Student: How does a binder grip a mostly helical surface crowded with carboxylates, which are costly to pull out of water? That is the problem at this site on the D-alanyl carrier protein from Coriobacteriia.

The target is: MVERISAGELEARMLDLMEEVCEDAAVRDHRDDDLFESGMLDSMAAVELLVGIEDEFGVSIAPTELPREEMNTVNKIIAQVASRL

The starting binder, a nanobody, is: QVQLQESGGGLVQPGGSLRLSCAASGFYSFHIILGWVRQAPGEGREWVSAIRLRTGTTYYADSVKGRFTIARDNVKNTLYLLMDSLKSDDTAVYYCARLFKRGGRLEISDDYWGQGTQVTVSS

In silico complex, binder last:
Amino acid sequence: MVERISAGELEARMLDLMEEVCEDAAVRDHRDDDLFESGMLDSMAAVELLVGIEDEFGVSIAPTELPREEMNTVNKIIAQVASRL
Amino acid sequence: QVQLQESGGGLVQPGGSLRLSCAASGFYSFHIILGWVRQAPGEGREWVSAIRLRTGTTYYADSVKGRFTIARDNVKNTLYLLMDSLKSDDTAVYYCARLFKRGGRLEISDDYWGQGTQVTVSS
Repeated sequence: MVERISAGELEARMLDLMEEVCEDAAVRDHRDDDLFESGMLDSMAAVELLVGIEDEFGVSIAPTELPREEMNTVNKIIAQVASRL
Repeated sequence: QVQLQESGGGLVQPGGSLRLSCAASGFYSFHIILGWVRQAPGEGREWVSAIRLRTGTTYYADSVKGRFTIARDNVKNTLYLLMDSLKSDDTAVYYCARLFKRGGRLEISDDYWGQGTQVTVSS
């Protein structure tokens, strides 16, 4: 039997991480908005996010691995992490 | 389930000191802000101090700066508020609560509160 993170637990932990990285709880309310266009996430914060994802979940996503459009919203980022668990 | 339990309140004379404790459990990660919120009779809620659990970054309201110290015990998952130089104005029920940063300001979360511990500063 393999223990797995539930979808709800993953979502909660990812939202906490993204709020910390973006320094704004608005990410919780704007799940499908483009984080780069809105200014909630910049290149430095994006690197911090990828490091945080690896530290939190053991999931490694290289900065050049995916086009920005595949990781430009909260919901897309959560889905990318979920697929690699 | 997130659980917060405060303790350490009591009656103290002006100029005295107290240490409040908050046993915290049920959080999925350390990417949160925990802190202390107080409410005096007939007044609204006021956050007084907070700490980011992952980084240790601390925040203090102007009314308590230099008198209160927030700290945590990483092993016991316990948050402390060391209160020195207490004044009658500090009389309130003190709650351990989660906070969010929004628009550059700390906001008190409505989701997670303890039951509170009474601090009374009186001669």

Tutor: Every structure and outcome here is computed, with no experiment behind it. Numbering runs sequentially along each chain and follows no antibody scheme. Each mutant is made from the running best and compared with it.

Student: Is binding better after F30D in the binder's CDR1, or not?

Tutor: Predicted to be better, yes. Neither phenylalanine nor aspartate keeps up a contact with the target, so the contacts don't explain the gain. F30D is carried forward.

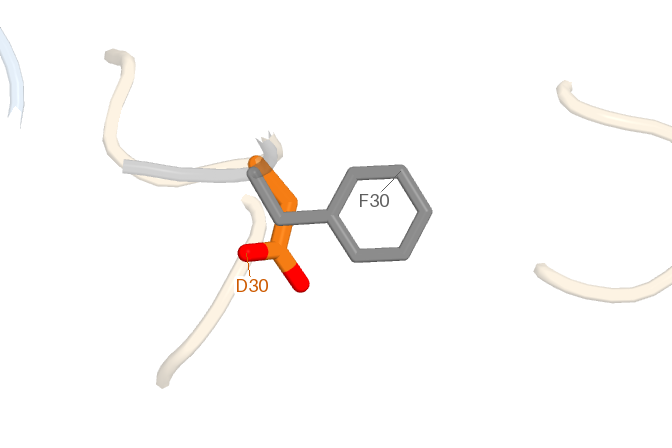
F30D is shown with the old side chain gray and the new one orange; target residues, blue in the close-ups, are too distant to appear here. Throughout, dashed lines are the polar contacts of just the one model drawn; the text follows the consensus of the predictions, so the two can differ.

Student: How would I32Y, also in CDR1, change engagement with the target?

Tutor: It greatly weakens predicted engagement. I32 only grazes the target's D16, yet with tyrosine the binder cannot be placed reliably. The larger ring may not fit there. I32 stays.

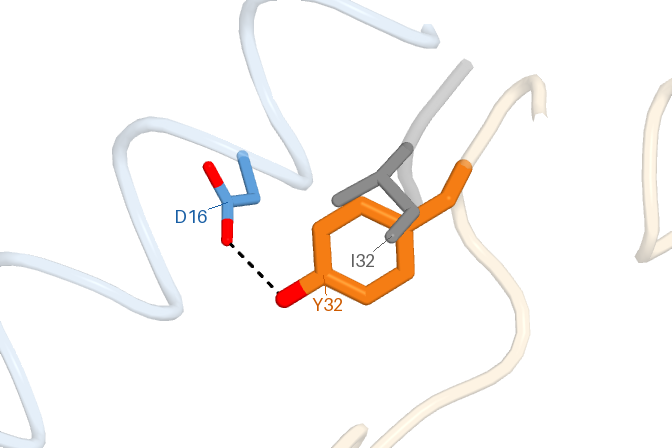
I32Y is shown beside the target's D16.

Student: What happens to affinity when H31R is introduced next door?

Tutor: Predicted affinity rises. H31 rests against the target's D16, L17 and E20 and hydrogen-bonds to E20 and E56. Arginine keeps that packing and turns both hydrogen bonds into salt bridges. Its full positive charge probably suits these carboxylates better than a mostly neutral histidine does. H31R joins F30D in the running best.

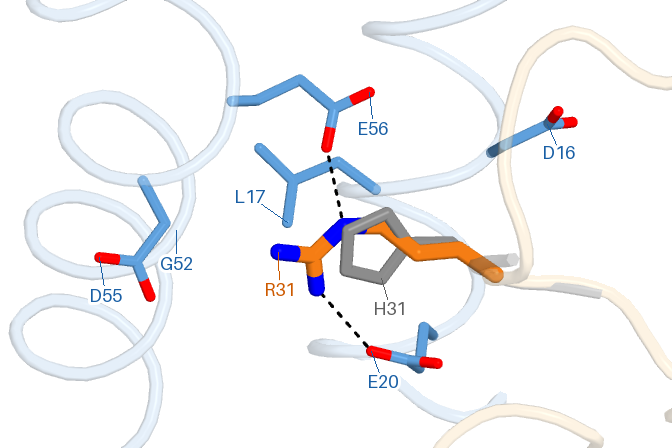
H31R is shown among target residues including D16, L17, E20 and E56.

Student: How would binding shift if CDR1 took on Y28K?

Tutor: It is expected to weaken sharply. Y28 lies against the target's E9, A12 and R13, whereas lysine finds no lasting contact. A salt bridge that the running best makes from its R98 to the target's E19 also disappears. This patch seems to suit a broad ring better than a flexible positive chain, so Y28 stays.

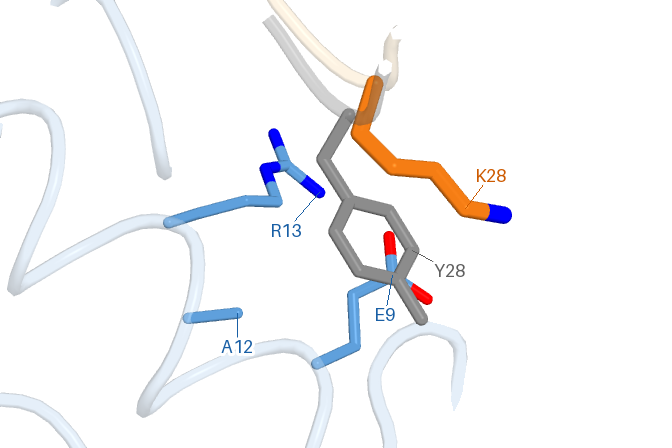
Y28K is shown with the target's E9, A12 and R13.

Student: Does the R54K mutant, in CDR2, bind more tightly or more loosely than the running best?

Tutor: More loosely, by prediction. R54 packs against the target's E20 and forms a salt bridge with it, while lysine merely brushes E20 and D55. The binder's R31 gains a bridge to the target's D55, apparently too little to compensate. The charge is unchanged, so arginine's reach and flat guanidinium group probably matter. R54 is kept.

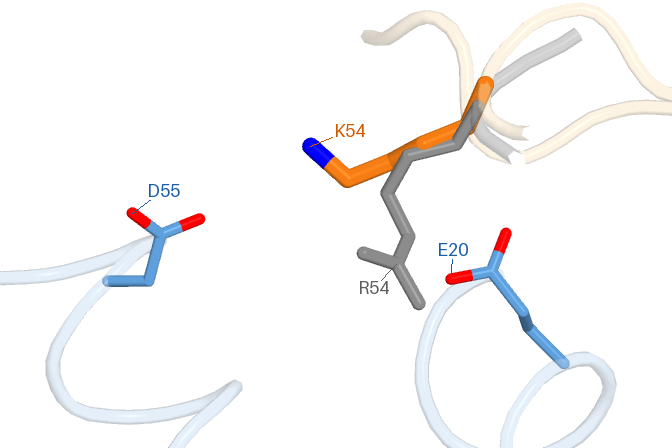
R54K is shown with the target's E20 and D55.

Student: What does K101A, in CDR3, do to affinity?

Tutor: It lowers predicted affinity steeply. K101 forms a salt bridge with the target's E23, and its backbone hydrogen-bonds to that of the target's A25. Alanine cannot make the bridge, which may be why no dependable bound arrangement emerges. K101 stays.

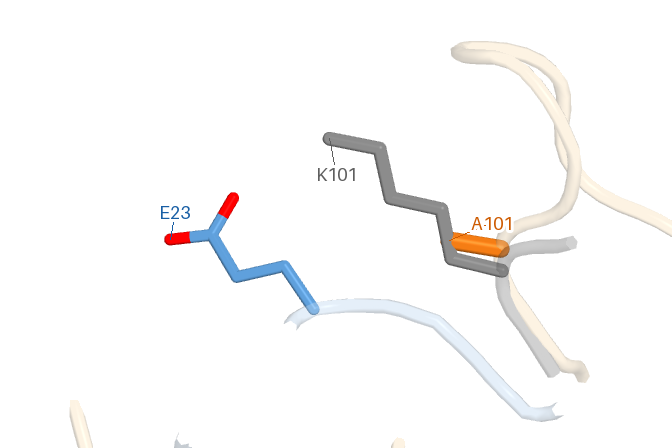
K101A is laid onto the earlier design's pose beside the target's E23.

Student: Is binding better after K101S, then?

Tutor: No, it is predicted to be far worse, again with an uncertain placement. Serine is polar, but short and uncharged. Both replacements could in principle keep the backbone bond to the target's A25, which suggests that lysine's length or charge is what they lack.

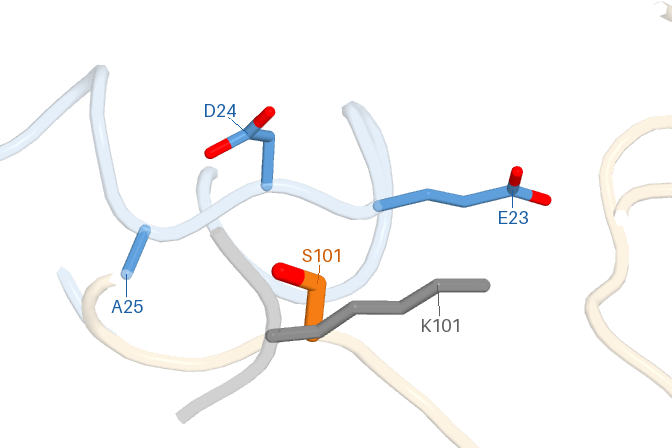
K101S is shown with the target's E23, D24 and A25.

Student: How would R98M, in the same loop, change engagement?

Tutor: It severely weakens modelled engagement. R98 bridges to both D16 and E19 on the target, though it sits near the target's positive R28. Methionine would remove that repulsion but also both bridges, and the mutant has no convincing position on the target. The attraction seems to outweigh the repulsion, and R98 stays.

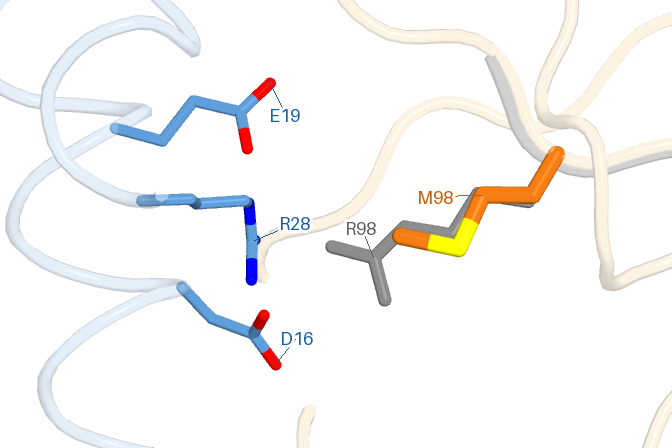
R98M is shown with the target's D16, E19 and R28.

Student: What happens to affinity with R98Y?

Tutor: Computed affinity falls a long way, and the complex is too uncertain to read contacts from. Tyrosine offers bulk and a hydrogen-bonding hydroxyl, but like methionine it has no charge to pair with the target's D16 and E19. That is the likeliest shared cause.

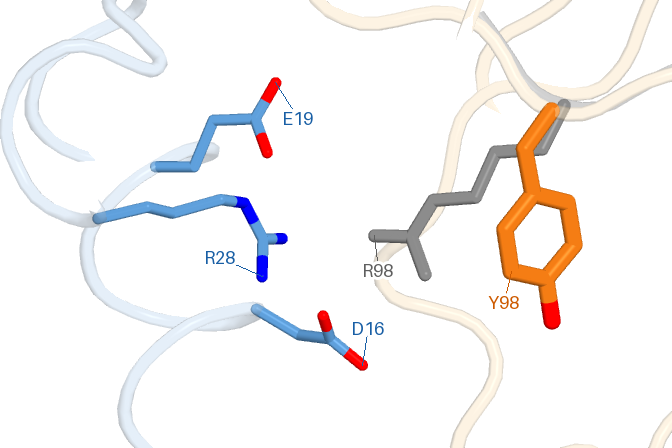
R98Y is shown beside the target's D16, E19 and R28.

Student: How would binding shift if CDR1 took on R31E?

Tutor: It is predicted to weaken drastically, with no trustworthy bound structure. Glutamate puts a negative charge where arginine pairs with the target's E20 and E56, so attraction presumably becomes repulsion. R31 stays.

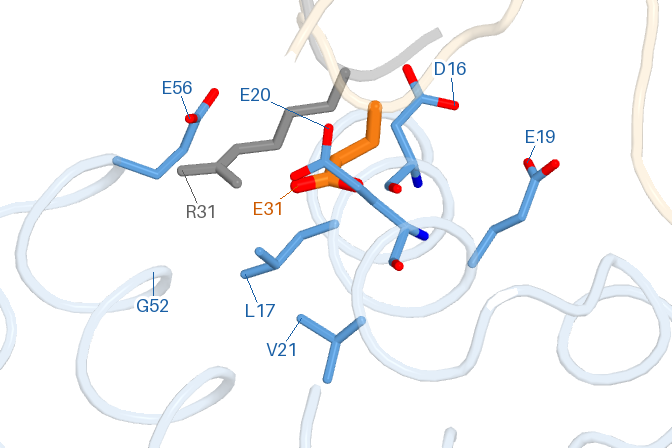
R31E is laid onto the earlier design's pose among target residues including D16, L17, E20 and E56.

Student: Does R31T bind more tightly or more loosely than the running best?

Tutor: Much more loosely in the prediction, which cannot settle where the binder sits. Threonine brings no repelling charge, so avoiding repulsion appears insufficient. It lacks arginine's salt bridges and is probably too short to lie across the target's D16, L17 and E20.

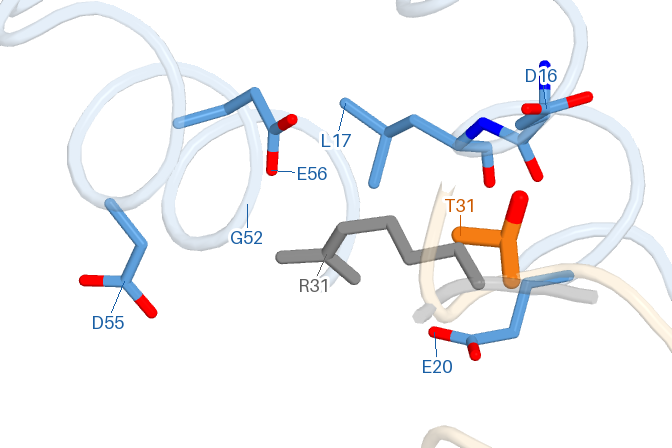
R31T is laid onto the earlier design's pose near the target's D16, L17, E20 and E56.

Student: What does F100Y, in CDR3, do to affinity?

Tutor: It raises predicted affinity. Both rings lie against the target's E19, A25 and R28, so no new contact accounts for the gain. A hydroxyl may simply suit these charged surroundings better than a bare ring edge. The running best now carries F30D, H31R and F100Y.

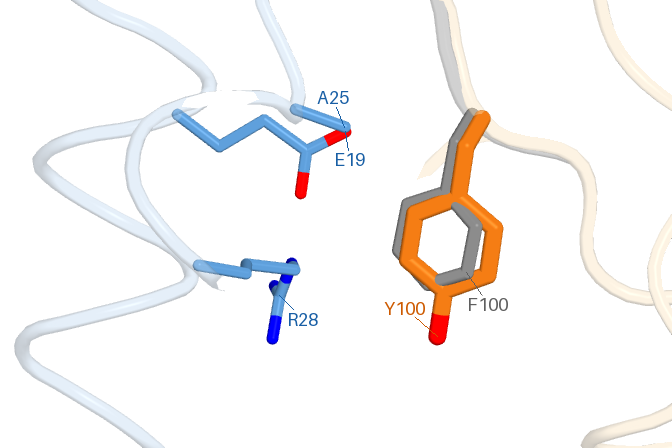
F100Y is shown with the target's E19, A25 and R28.

Student: Is binding better after R31Y, or not?

Tutor: No, predicted binding is worse. Tyrosine covers the target's D16, L17, E20 and E56, but loses arginine's bridges to the last two. CDR2 also changes partners: the binder's R54 leaves the target's E20 for a bridge with D55, while the binder's R52 picks up E20. The retained packing may be why this costs less than threonine or glutamate. R31 is kept.

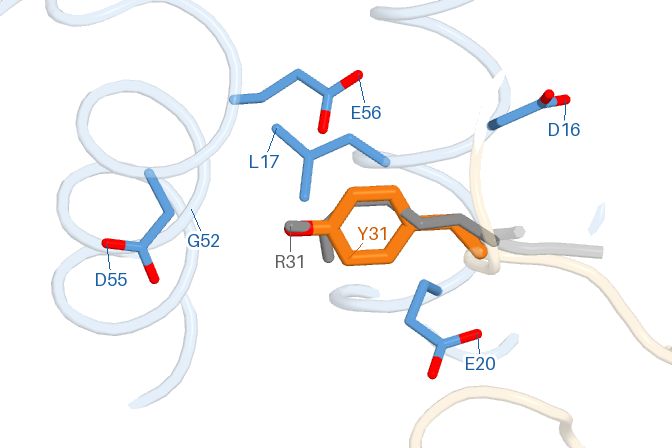
R31Y is shown among target residues including D16, L17, E20, D55 and E56.

Student: How would R54K change engagement now that the binder has Y100?

Tutor: It again weakens modelled engagement. This time lysine does rest against the target's E20, but without arginine's salt bridge. That bridge is missing in both backgrounds, which suggests that touching E20 is no substitute for pairing with it. R54 stays.

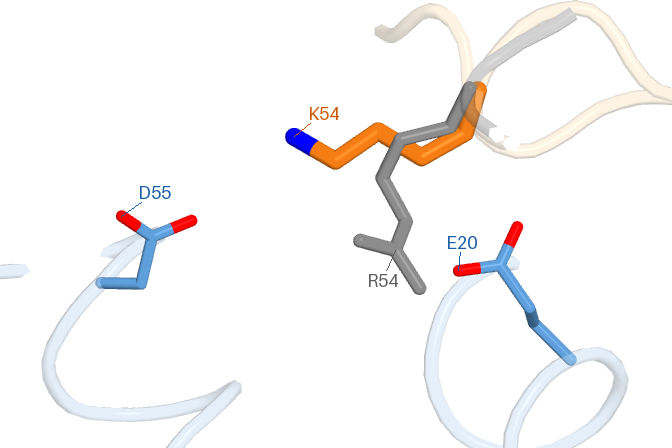
R54K is shown beside the target's E20 and D55.

Student: What happens to affinity when R31S is introduced?

Tutor: Predicted affinity drops heavily, and no reliable binding geometry is found. Like threonine, serine probably gives up both of arginine's contributions, the packing across the target's D16, L17 and E20 and the charge pairing with E20 and E56. The running best is unchanged.

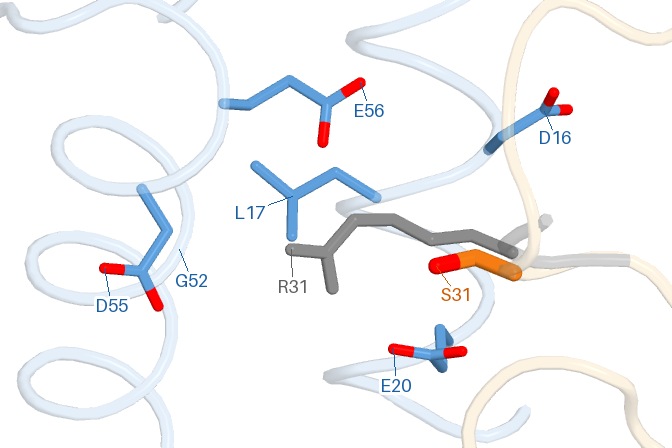
R31S is laid onto the earlier design's pose near the target's D16, L17, E20 and E56.

Student: How would binding shift if CDR3 took on G103S?

Tutor: It is expected to stay about the same. Glycine hydrogen-bonds to the target's D24 through its backbone, and serine does likewise. A small side chain seems to be tolerated without adding anything, so G103 is kept.

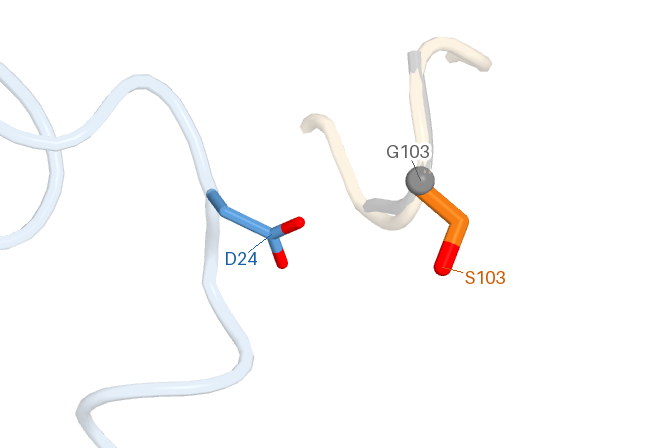
G103S is shown with the target's D24.

Student: What does Y28S, in CDR1, do to affinity?

Tutor: It lowers computed affinity greatly. Serine still touches the target's R13 but loses tyrosine's packing against E9 and A12. Together with the lysine result, this points to the ring's broad surface as the useful feature. Y28 stays.

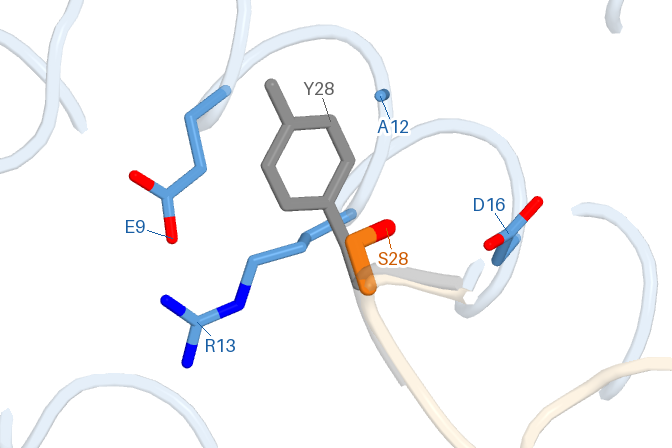
Y28S is shown with the target's E9, A12, R13 and D16.

Student: Which design is best overall?

Tutor: The one carrying F30D, H31R and F100Y. Its predicted binding is far better than the starting binder's, though confidence in the modelled interface is only moderate.

Its sequence is: QVQLQESGGGLVQPGGSLRLSCAASGFYSDRIILGWVRQAPGEGREWVSAIRLRTGTTYYADSVKGRFTIARDNVKNTLYLLMDSLKSDDTAVYYCARLYKRGGRLEISDDYWGQGTQVTVSS

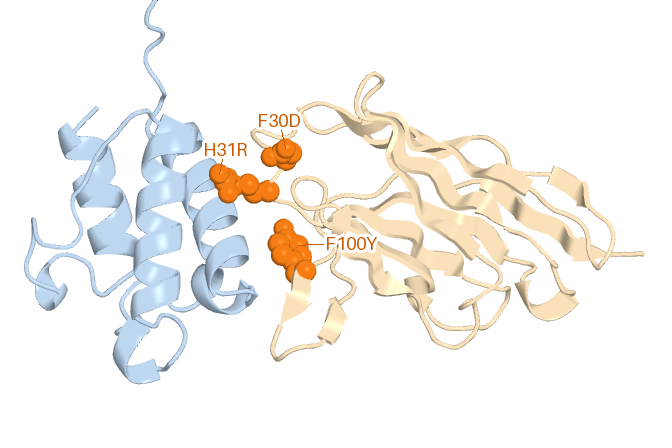
The whole final complex is shown with the target pale blue, the binder pale orange, and the side chains from F30D, H31R and F100Y as orange spheres.

Student: So what does this target want from a binder?

Tutor: The predictions favor long positive side chains placed to reach particular carboxylates. The binder's R31 pairs with the target's E20 and E56, R54 with E20, and R98 with D16 and E19. Lysine is favored over small residues at binder position 101, although the final model shows only its backbone bond to the target's A25, without the E23 bridge.

They also favor tyrosine at binder positions 28 and 100, each against a target patch of glutamate, alanine and arginine. Aspartate beats phenylalanine at 30 for no visible reason. Around these positions, the binder's S29 hydrogen-bonds to the target's D16, R102 bridges to D29, and the G103 backbone bonds to D24, though no substitution tests 29 or 102.

The predictions argue against acidic or small residues at binder position 31, neutral replacements at 98 or 101, tyrosine at 32, and losing the ring at 28. Positive charge alone is not enough, even on so acidic a surface: lysine falls short at both 28 and 54, where shape and reach appear to count too.